Mutations in a nanobody designed against an Acidobacteriota rhodanese domain

The target is a rhodanese domain-containing protein from an Acidobacteriota bacterium.

Target sequence: MPEIRQLSASEAAALIESDPTIERVDVRTEQEREIAAIAGFRLLDRKYHDQLRLLDRDTPIVFQCHHGIRSQHAAEYFRQQGFTTLYNLHGGIDAWSLVVDPSVPRY

Starting nanobody, numbered sequentially rather than by an antibody scheme: EVQLQESGGGLVQAGGSLRLSCAASGRGVSLYFFGWFRQAPGKEREFVAEISYDGGSTYYADSVKGRFTISRDNAKNTVYLQMNSLKPEDTAVYYCAARLFFFKEWEYWGQGTQVTVSS

This is the structural model for those sequences.
């Protein structure tokens, strides 16, 4: 099975800057998103899930949650659906707030 | 794409115990939350218990808390409901259900198994 690549917050920021078309998936709740969000990440609701399932299997996707655990499991799910280019934000939005953008609240 | 089959229902005296099983099959079933629901005759289906994909979190309806325990064995793709201190009001058809953790809706359902608690 293809590897899910672990990205530090700095690595994720660099990857997104170099390829702004990369799919950026927020695997949290609506409530968590109200508290804090990374710009350009979209909440994984049923509609977005269905749209993602229609993409080419080599489409690069970065998954993000609070600490990187839920997003790892989401990446594993999409790998089972045949996706081959999958990234997990290690440490989640919490690491992003500490390292990349301190204006993003921690919670 | 996920199939669920309950077993272990039957007739039991009040105060007794029963263990239900739910065999899960399909692509990626280890990444699903599983739950138990029940439906008594003439009543709406109600939530009983749920367990996270890794078994680390469980949640119970107030009416069963302390008496029922949900567990899972991912090696066997099986979910269990241990029901202790059973009451006649626990009489229902029990359904196993599955959902992905990032959705609130329960997408897949089993056929149900009857539990009857006699006084």
């Amino acid at each position: 099975m293809p590897e899910i690549r672990q990205l530090s917050a700095s690595e994720a920021a660099a990857l997104i800057e170099s390829d702004p078309t990369i799919e950026r998936v927020d695997v949290r709740t609506e409530q968590e998103r109200e508290i804090a969000a990374i710009a350009g990440f979209r909440l994984l609701d049923r509609k977005y899930h269905d749209q993602l399932r229609l993409l080419d299997r080599d489409t690069p996707i970065v998954f993000q949650c609070h600490h990187g655990i839920r997003s790892q499991h989401a990446a594993e799910y999409f790998r089972q659906q045949g996706f081959t280019t999958l990234y997990n934000l290690h440490g989640g939005i919490d690491a992003w707030s500490l390292v990349v953008d301190p204006s993003v609240p921690r919670y | 794409e996920v199939q669920l089959q309950e077993s272990g229902g039957g007739l039991v005296q009040a105060g007794g115990s029963l263990r239900l099983s739910c065999a899960a099959s399909g692509r990626g079933v280890s990444l699903y939350f599983f739950g138990w629901f029940r439906q008594a005759p003439g009543k709406e289906r109600e939530f009983v218990a749920e367990i996270s994909y890794d078994g680390g979190s469980t949640y119970y309806a107030d009416s069963v808390k302390g008496r029922f325990t949900i567990s899972r064995d991912n090696a066997k793709n099986t979910v269990y409901l241990q029901m202790n201190s059973l009451k006649p009001e626990d009489t229902a058809v029990y359904y196993c259900a599955a959902r992905l953790f990032f959705f609130k809706e329960w997408e897949y359902w089993g056929q149900g198994t009857q539990v009857t608690v006699s006084s």

Every structure and outcome described here is a computational prediction, and none has been measured.

Y53Q, in CDR2 of the nanobody, comes out about level in the prediction with the starting design, which serves as the initial reference. Y53 hydrogen-bonds to the target's H73 and also packs against it. Glutamine keeps the hydrogen bond through its amide but gives up the packing, which suggests that the ring adds little in this pose. Y53 is retained.

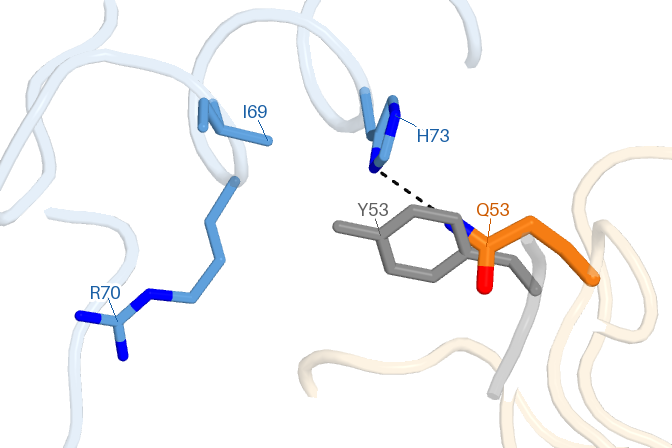
Y53Q beside target I69, R70 and H73, with the old side chain in gray, the new one in orange and target residues in blue, as in the other close-ups. Dashes in these pictures mark polar contacts in a single prediction; only those that persist from model to model count as bonds in the text.

L100Y, in CDR3, comes out behind the reference in the prediction. The leucine rests against Y77, on a target helix, whereas the tyrosine variant cannot be placed on the target with confidence. A longer, rigid side chain ending in a hydroxyl may fit this spot less well than a compact aliphatic one. Leucine stays.

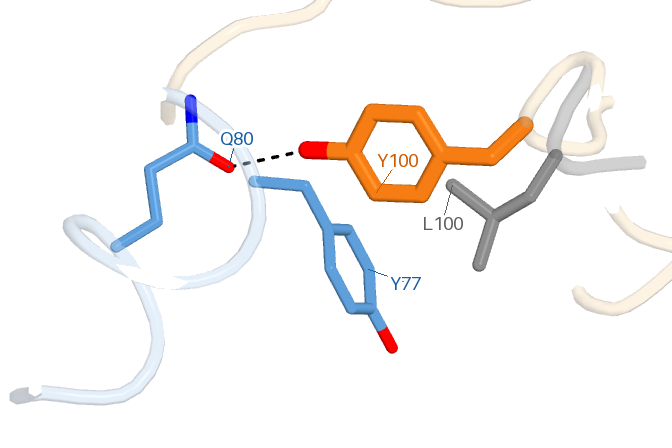
L100Y with target Y77 and Q80.

With F101N, also in CDR3, the design comes out far behind in the prediction. The phenylalanine lies among target V27, R70, H73 and A74, where a loop meets a helix, and the asparagine variant has no reliable pose. A short, polar amide is probably a poor substitute for a ring that covers the nonpolar V27 and A74. The mutation is dropped.

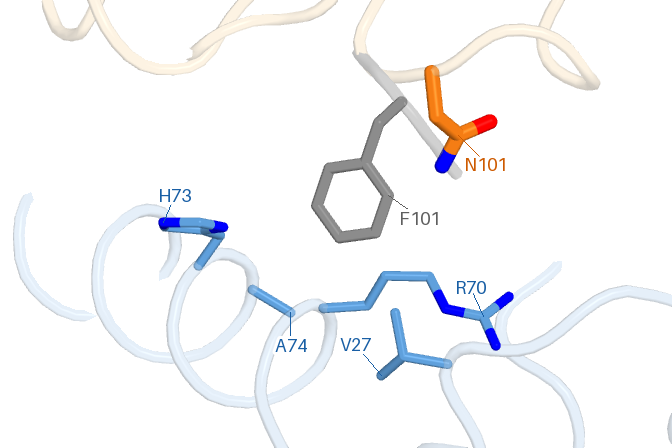
F101N laid onto the reference pose, with target V27, R70, H73 and A74.

F101M comes out behind in the prediction, though by less than asparagine does. Methionine offers nonpolar surface to the same patch around target V27 and A74, yet its complex is also uncertain. The two results suggest that hydrophobicity helps here and that the flat, rigid shape of phenylalanine matters as well. F101 remains.

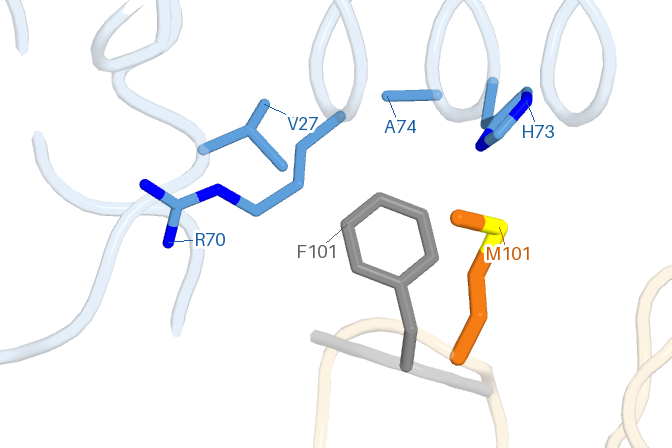
F101M with target V27, R70, H73 and A74.

The CDR3 mutation F103Q comes out ahead in the prediction and becomes the reference. The phenylalanine packs against target D45, R46 and H49, while the glutamine only grazes R46, and the nanobody settles into a different pose. In CDR1, the backbone of R27 gains a hydrogen bond to target Q81, and S30 gains hydrogen bonds to the target backbone at H73 and Y77. In exchange, the nanobody's L31 leaves E76, its Y53 loses the hydrogen bond to H73, and its F101 leaves R70. Since glutamine itself does so little, the advantage plausibly comes from the rearrangement that removing the ring allows.

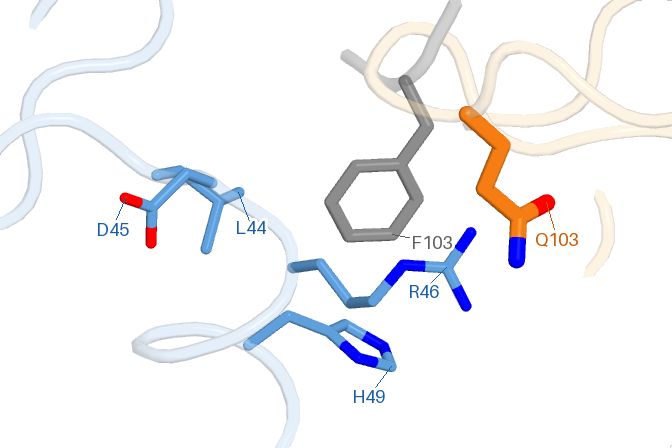
F103Q with target L44, D45, R46 and H49.

R27H and L31I, made together in CDR1, come out far behind the new reference in the prediction. In that reference the nanobody's R27 hydrogen-bonds with target Q81, although it also lies near the like charge of target R57, and L31 packs against H73, A74 and Y77. The double variant has no dependable pose. Histidine lacks arginine's reach, and isoleucine branches closer to the backbone than leucine, so either could be responsible. Neither is kept.

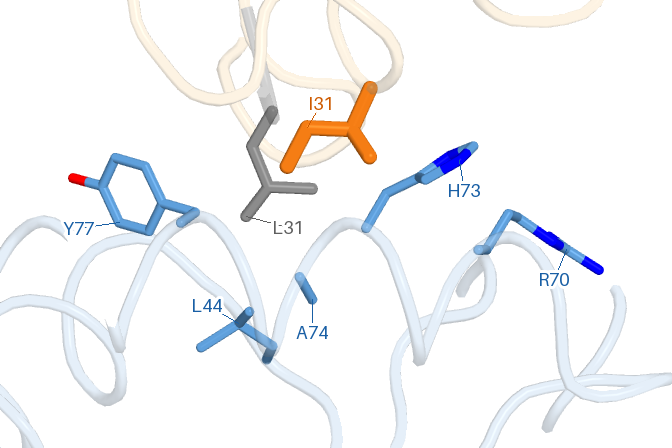
L31I with target L44, R70, H73, A74 and Y77.

F102Y, in CDR3, leaves the design far behind in the prediction. F102 sits against target L44, D45, R46 and H49, and adding just a hydroxyl to the ring is enough to make the placement of the nanobody uncertain. The hydroxyl may have no room, or may be buried without a hydrogen-bonding partner. Phenylalanine is retained.

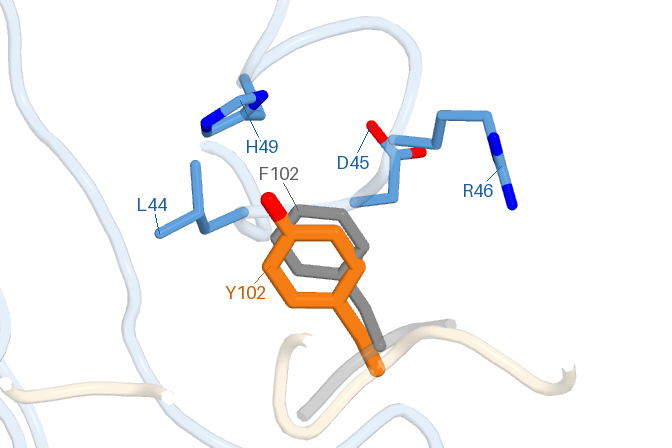
F102Y laid onto the reference pose, with target L44, D45, R46 and H49.

The combination of L31S and F101M comes out far behind in the prediction. In the current pose, the nanobody's L31 covers target H73, A74 and Y77, and its F101 touches target V27 and L44. Serine removes most of the nonpolar bulk at one position while methionine removes the ring at the other, and no well-defined complex results. F101M was unfavorable alone in the earlier pose, so the loss cannot be assigned to L31S. Both are discarded.

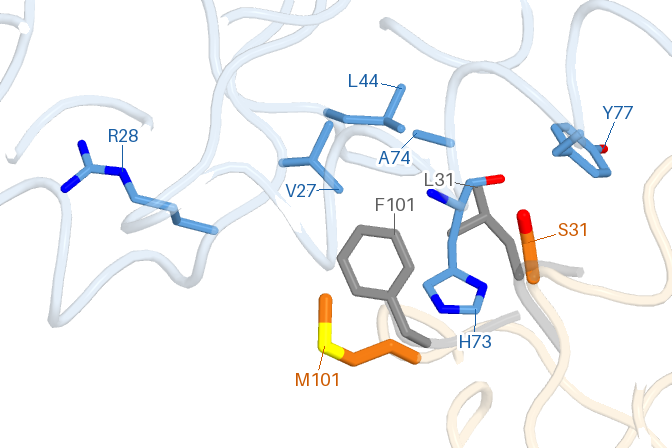
L31S and F101M laid onto the reference pose, with target V27, R28, L44, H73, A74 and Y77.

For L31F, the prediction is about even with the reference. Phenylalanine keeps the leucine's contacts with target H73, A74 and Y77 and extends to target V27. However, the nanobody loses the hydrogen bond from its R27 backbone to Q81, along with those from S30 to the backbone of H73 and Y77. The wider packing and the lost polar contacts appear to cancel, and the reference keeps L31.

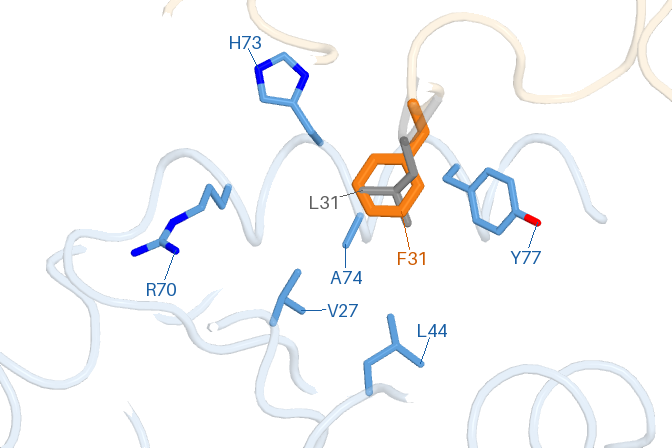
L31F with target V27, L44, R70, H73, A74 and Y77.

G26R in CDR1, paired with Q103I in CDR3, comes out far behind in the prediction. The nanobody's G26 has no persistent contact with the target and Q103 only brushes target R46, so the old contacts do not explain why the variant lacks a trustworthy pose. Replacing a glycine or introducing a β-branched residue can each restrict a loop's shape, but the two effects are not separated here. Neither mutation is carried forward.

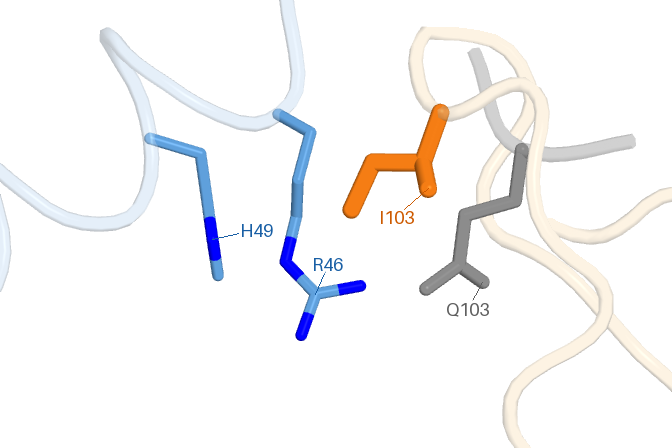
Q103I with target R46 and H49.

When G28M in CDR1 is combined with Y53V in CDR2, the design comes out far behind in the prediction. The nanobody's G28 makes light contact with target Y77, Q80 and Q81, and Y53 now packs against R70 and H73. The variant's pose is unresolved. Methionine may crowd a place where the loop passes close to the helix, and valine has neither the reach nor the hydrogen-bonding ability of tyrosine or glutamine. Either could account for the result, and the reference is unchanged.

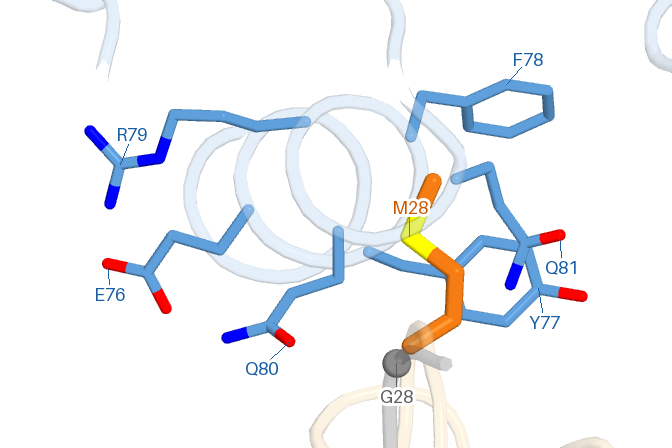
G28M laid onto the reference pose, with target E76, Y77, F78, R79, Q80 and Q81.

S30V with Y53W comes out far behind in the prediction. The nanobody's S30 hydrogen-bonds to the target backbone at H73 and Y77, which a valine side chain cannot do, and tryptophan puts a larger ring system where Y53 meets R70 and H73. With no credible pose for the variant, lost hydrogen bonds and added bulk both remain possible causes. Both mutations are set aside.

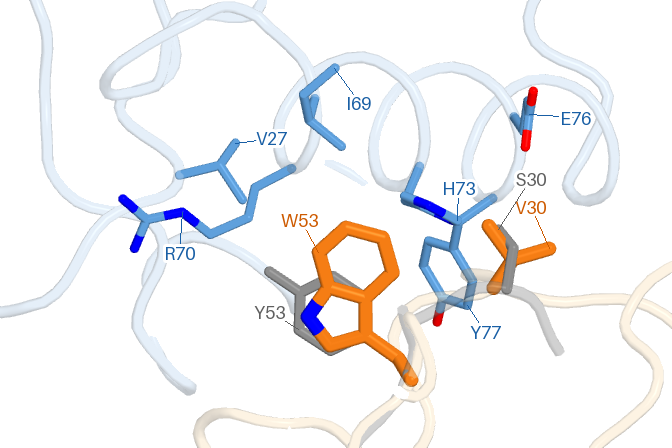
S30V and Y53W laid onto the reference pose, with target V27, I69, R70, H73, E76 and Y77.

L100A puts the design far behind in the prediction. In the reference, the leucine packs against both H49 and Y77 of the target, whereas the alanine variant finds no convincing position. A methyl group is probably too short to span these rings. Taken with L100Y, this suggests that the site suits a medium-sized aliphatic side chain, and L100 stays.

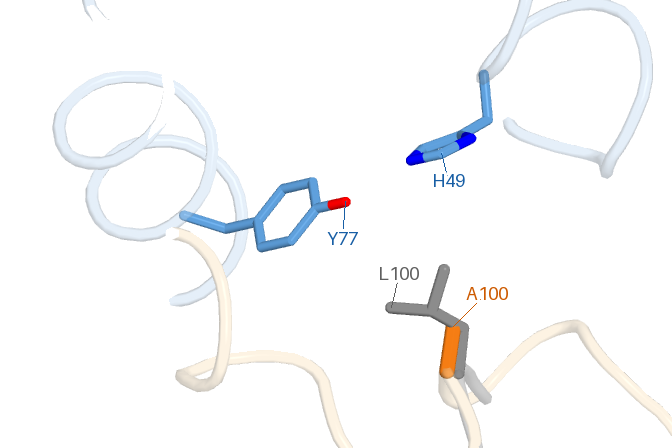
L100A laid onto the reference pose, with target H49 and Y77.

L31F together with F33N, both in CDR1, comes out ahead in the prediction, and the pair is carried into a new reference. F31 keeps the leucine's packing on target H73, A74 and Y77 and adds target V27 and L44, while the nanobody's D54 comes to rest against R70. The losses are a salt bridge from the nanobody's E1 to target R53, the hydrogen bond from its R27 backbone to Q81, and that from S30 to the backbone of H73. Because L31F alone was level, F33N appears to make the difference, at least alongside F31. Position 33 has no lasting contact with the target as either residue, so its effect is probably indirect, perhaps through how the loops settle against each other.

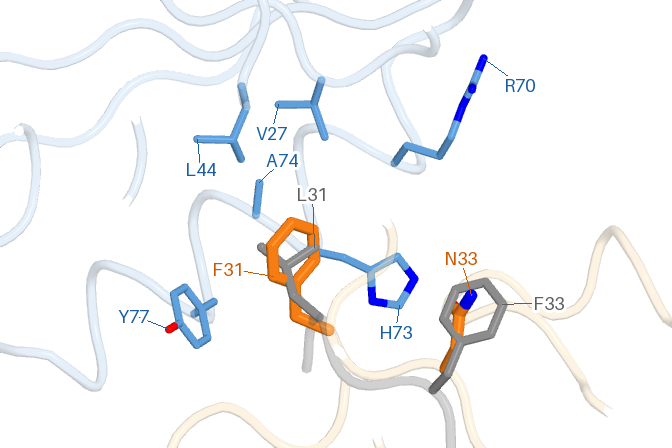
L31F and F33N, with target V27, L44, R70, H73, A74 and Y77.

F101W comes out far behind this reference in the prediction. F101 packs against target V27 and L44, and the tryptophan variant yields no pose that can be trusted. The indole may be too large for the space. Asparagine, methionine and tryptophan have each fared worse than phenylalanine, which points to a need for both nonpolar character and a particular shape. F101 is kept.

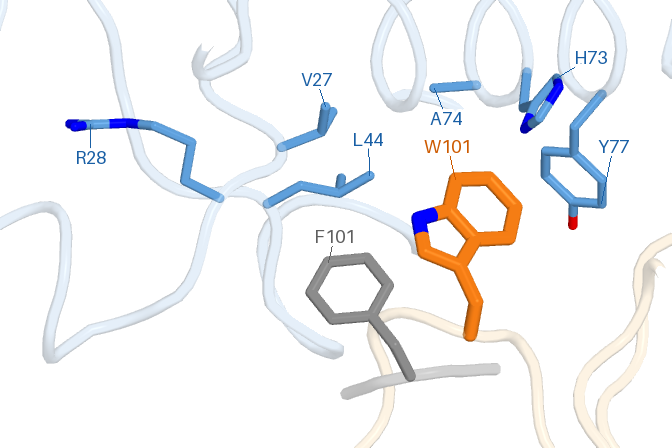
F101W with target V27, R28, L44, H73, A74 and Y77.

With Q103L, the design comes out ahead in the prediction, and this variant becomes the reference. Q103 by now has no consistent contact with the target, whereas leucine packs against D45, R46 and H49, as the original phenylalanine did. The pose shifts again. The nanobody's F31 gains packing on E76, Y53 regains its hydrogen bond to H73, and F101 returns to H73. Meanwhile the backbones of G28 and S30 lose hydrogen bonds to target Q80 and H73, respectively, and F31 leaves target V27. Leucine may cover this patch with less bulk than phenylalanine, although the two are never compared in the same background. Hydrophobicity alone is no guarantee, given the result for isoleucine alongside G26R.

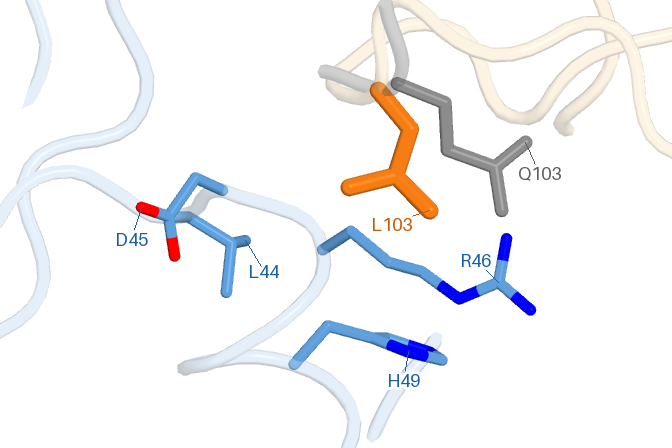
Q103L with the previous nanobody laid onto the new pose, beside target L44, D45, R46 and H49.

The best design overall carries L31F, F33N and F103L relative to the start. It comes out far ahead of the starting nanobody in the prediction, and its interface is modelled with confidence.

Final sequence: EVQLQESGGGLVQAGGSLRLSCAASGRGVSFYNFGWFRQAPGKEREFVAEISYDGGSTYYADSVKGRFTISRDNAKNTVYLQMNSLKPEDTAVYYCAARLFFLKEWEYWGQGTQVTVSS

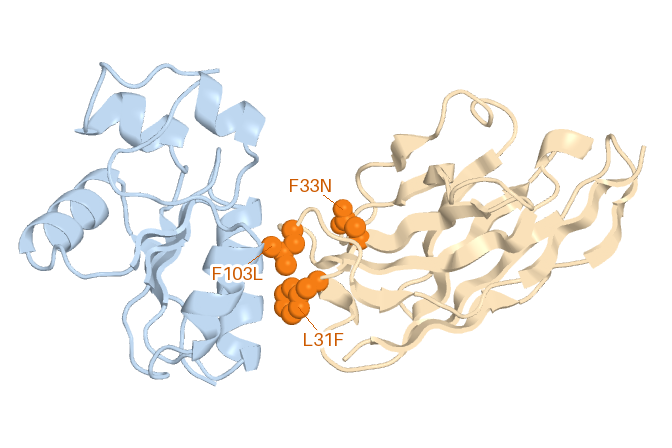
The final complex, with the target in pale blue, the nanobody in pale orange and the side chains that differ from the start as orange spheres.

Against this target, the predictions favor a nonpolar stretch of CDR3 with closely matched side chains. Leucine at 100 lies against target H49 and Y77, phenylalanine at 101 against V27, R70, H73 and A74, phenylalanine at 102 against L44, H49 and Y77, and leucine at 103 against D45, R46 and H49. In CDR1, phenylalanine at 31 packs on target E76 and Y77 and is favored in combination with asparagine at 33. Polar contacts complete the modelled interface. The nanobody's Y53 hydrogen-bonds to H73, a role glutamine can also fill in the starting pose. Its R27 hydrogen-bonds to the backbone of Q80, and its K104 forms a salt bridge with target E30, although neither is varied on its own.

The predictions disfavor alanine or tyrosine at 100, asparagine, methionine or tryptophan at 101, and tyrosine at 102. The paired changes that replace G26, R27, G28 or S30 are also unfavorable, as is L31S with F101M, without any one mutation being singled out. Extra bulk is no general remedy, and because a single mutation can move the whole nanobody, each is best judged by the contacts it changes across the interface.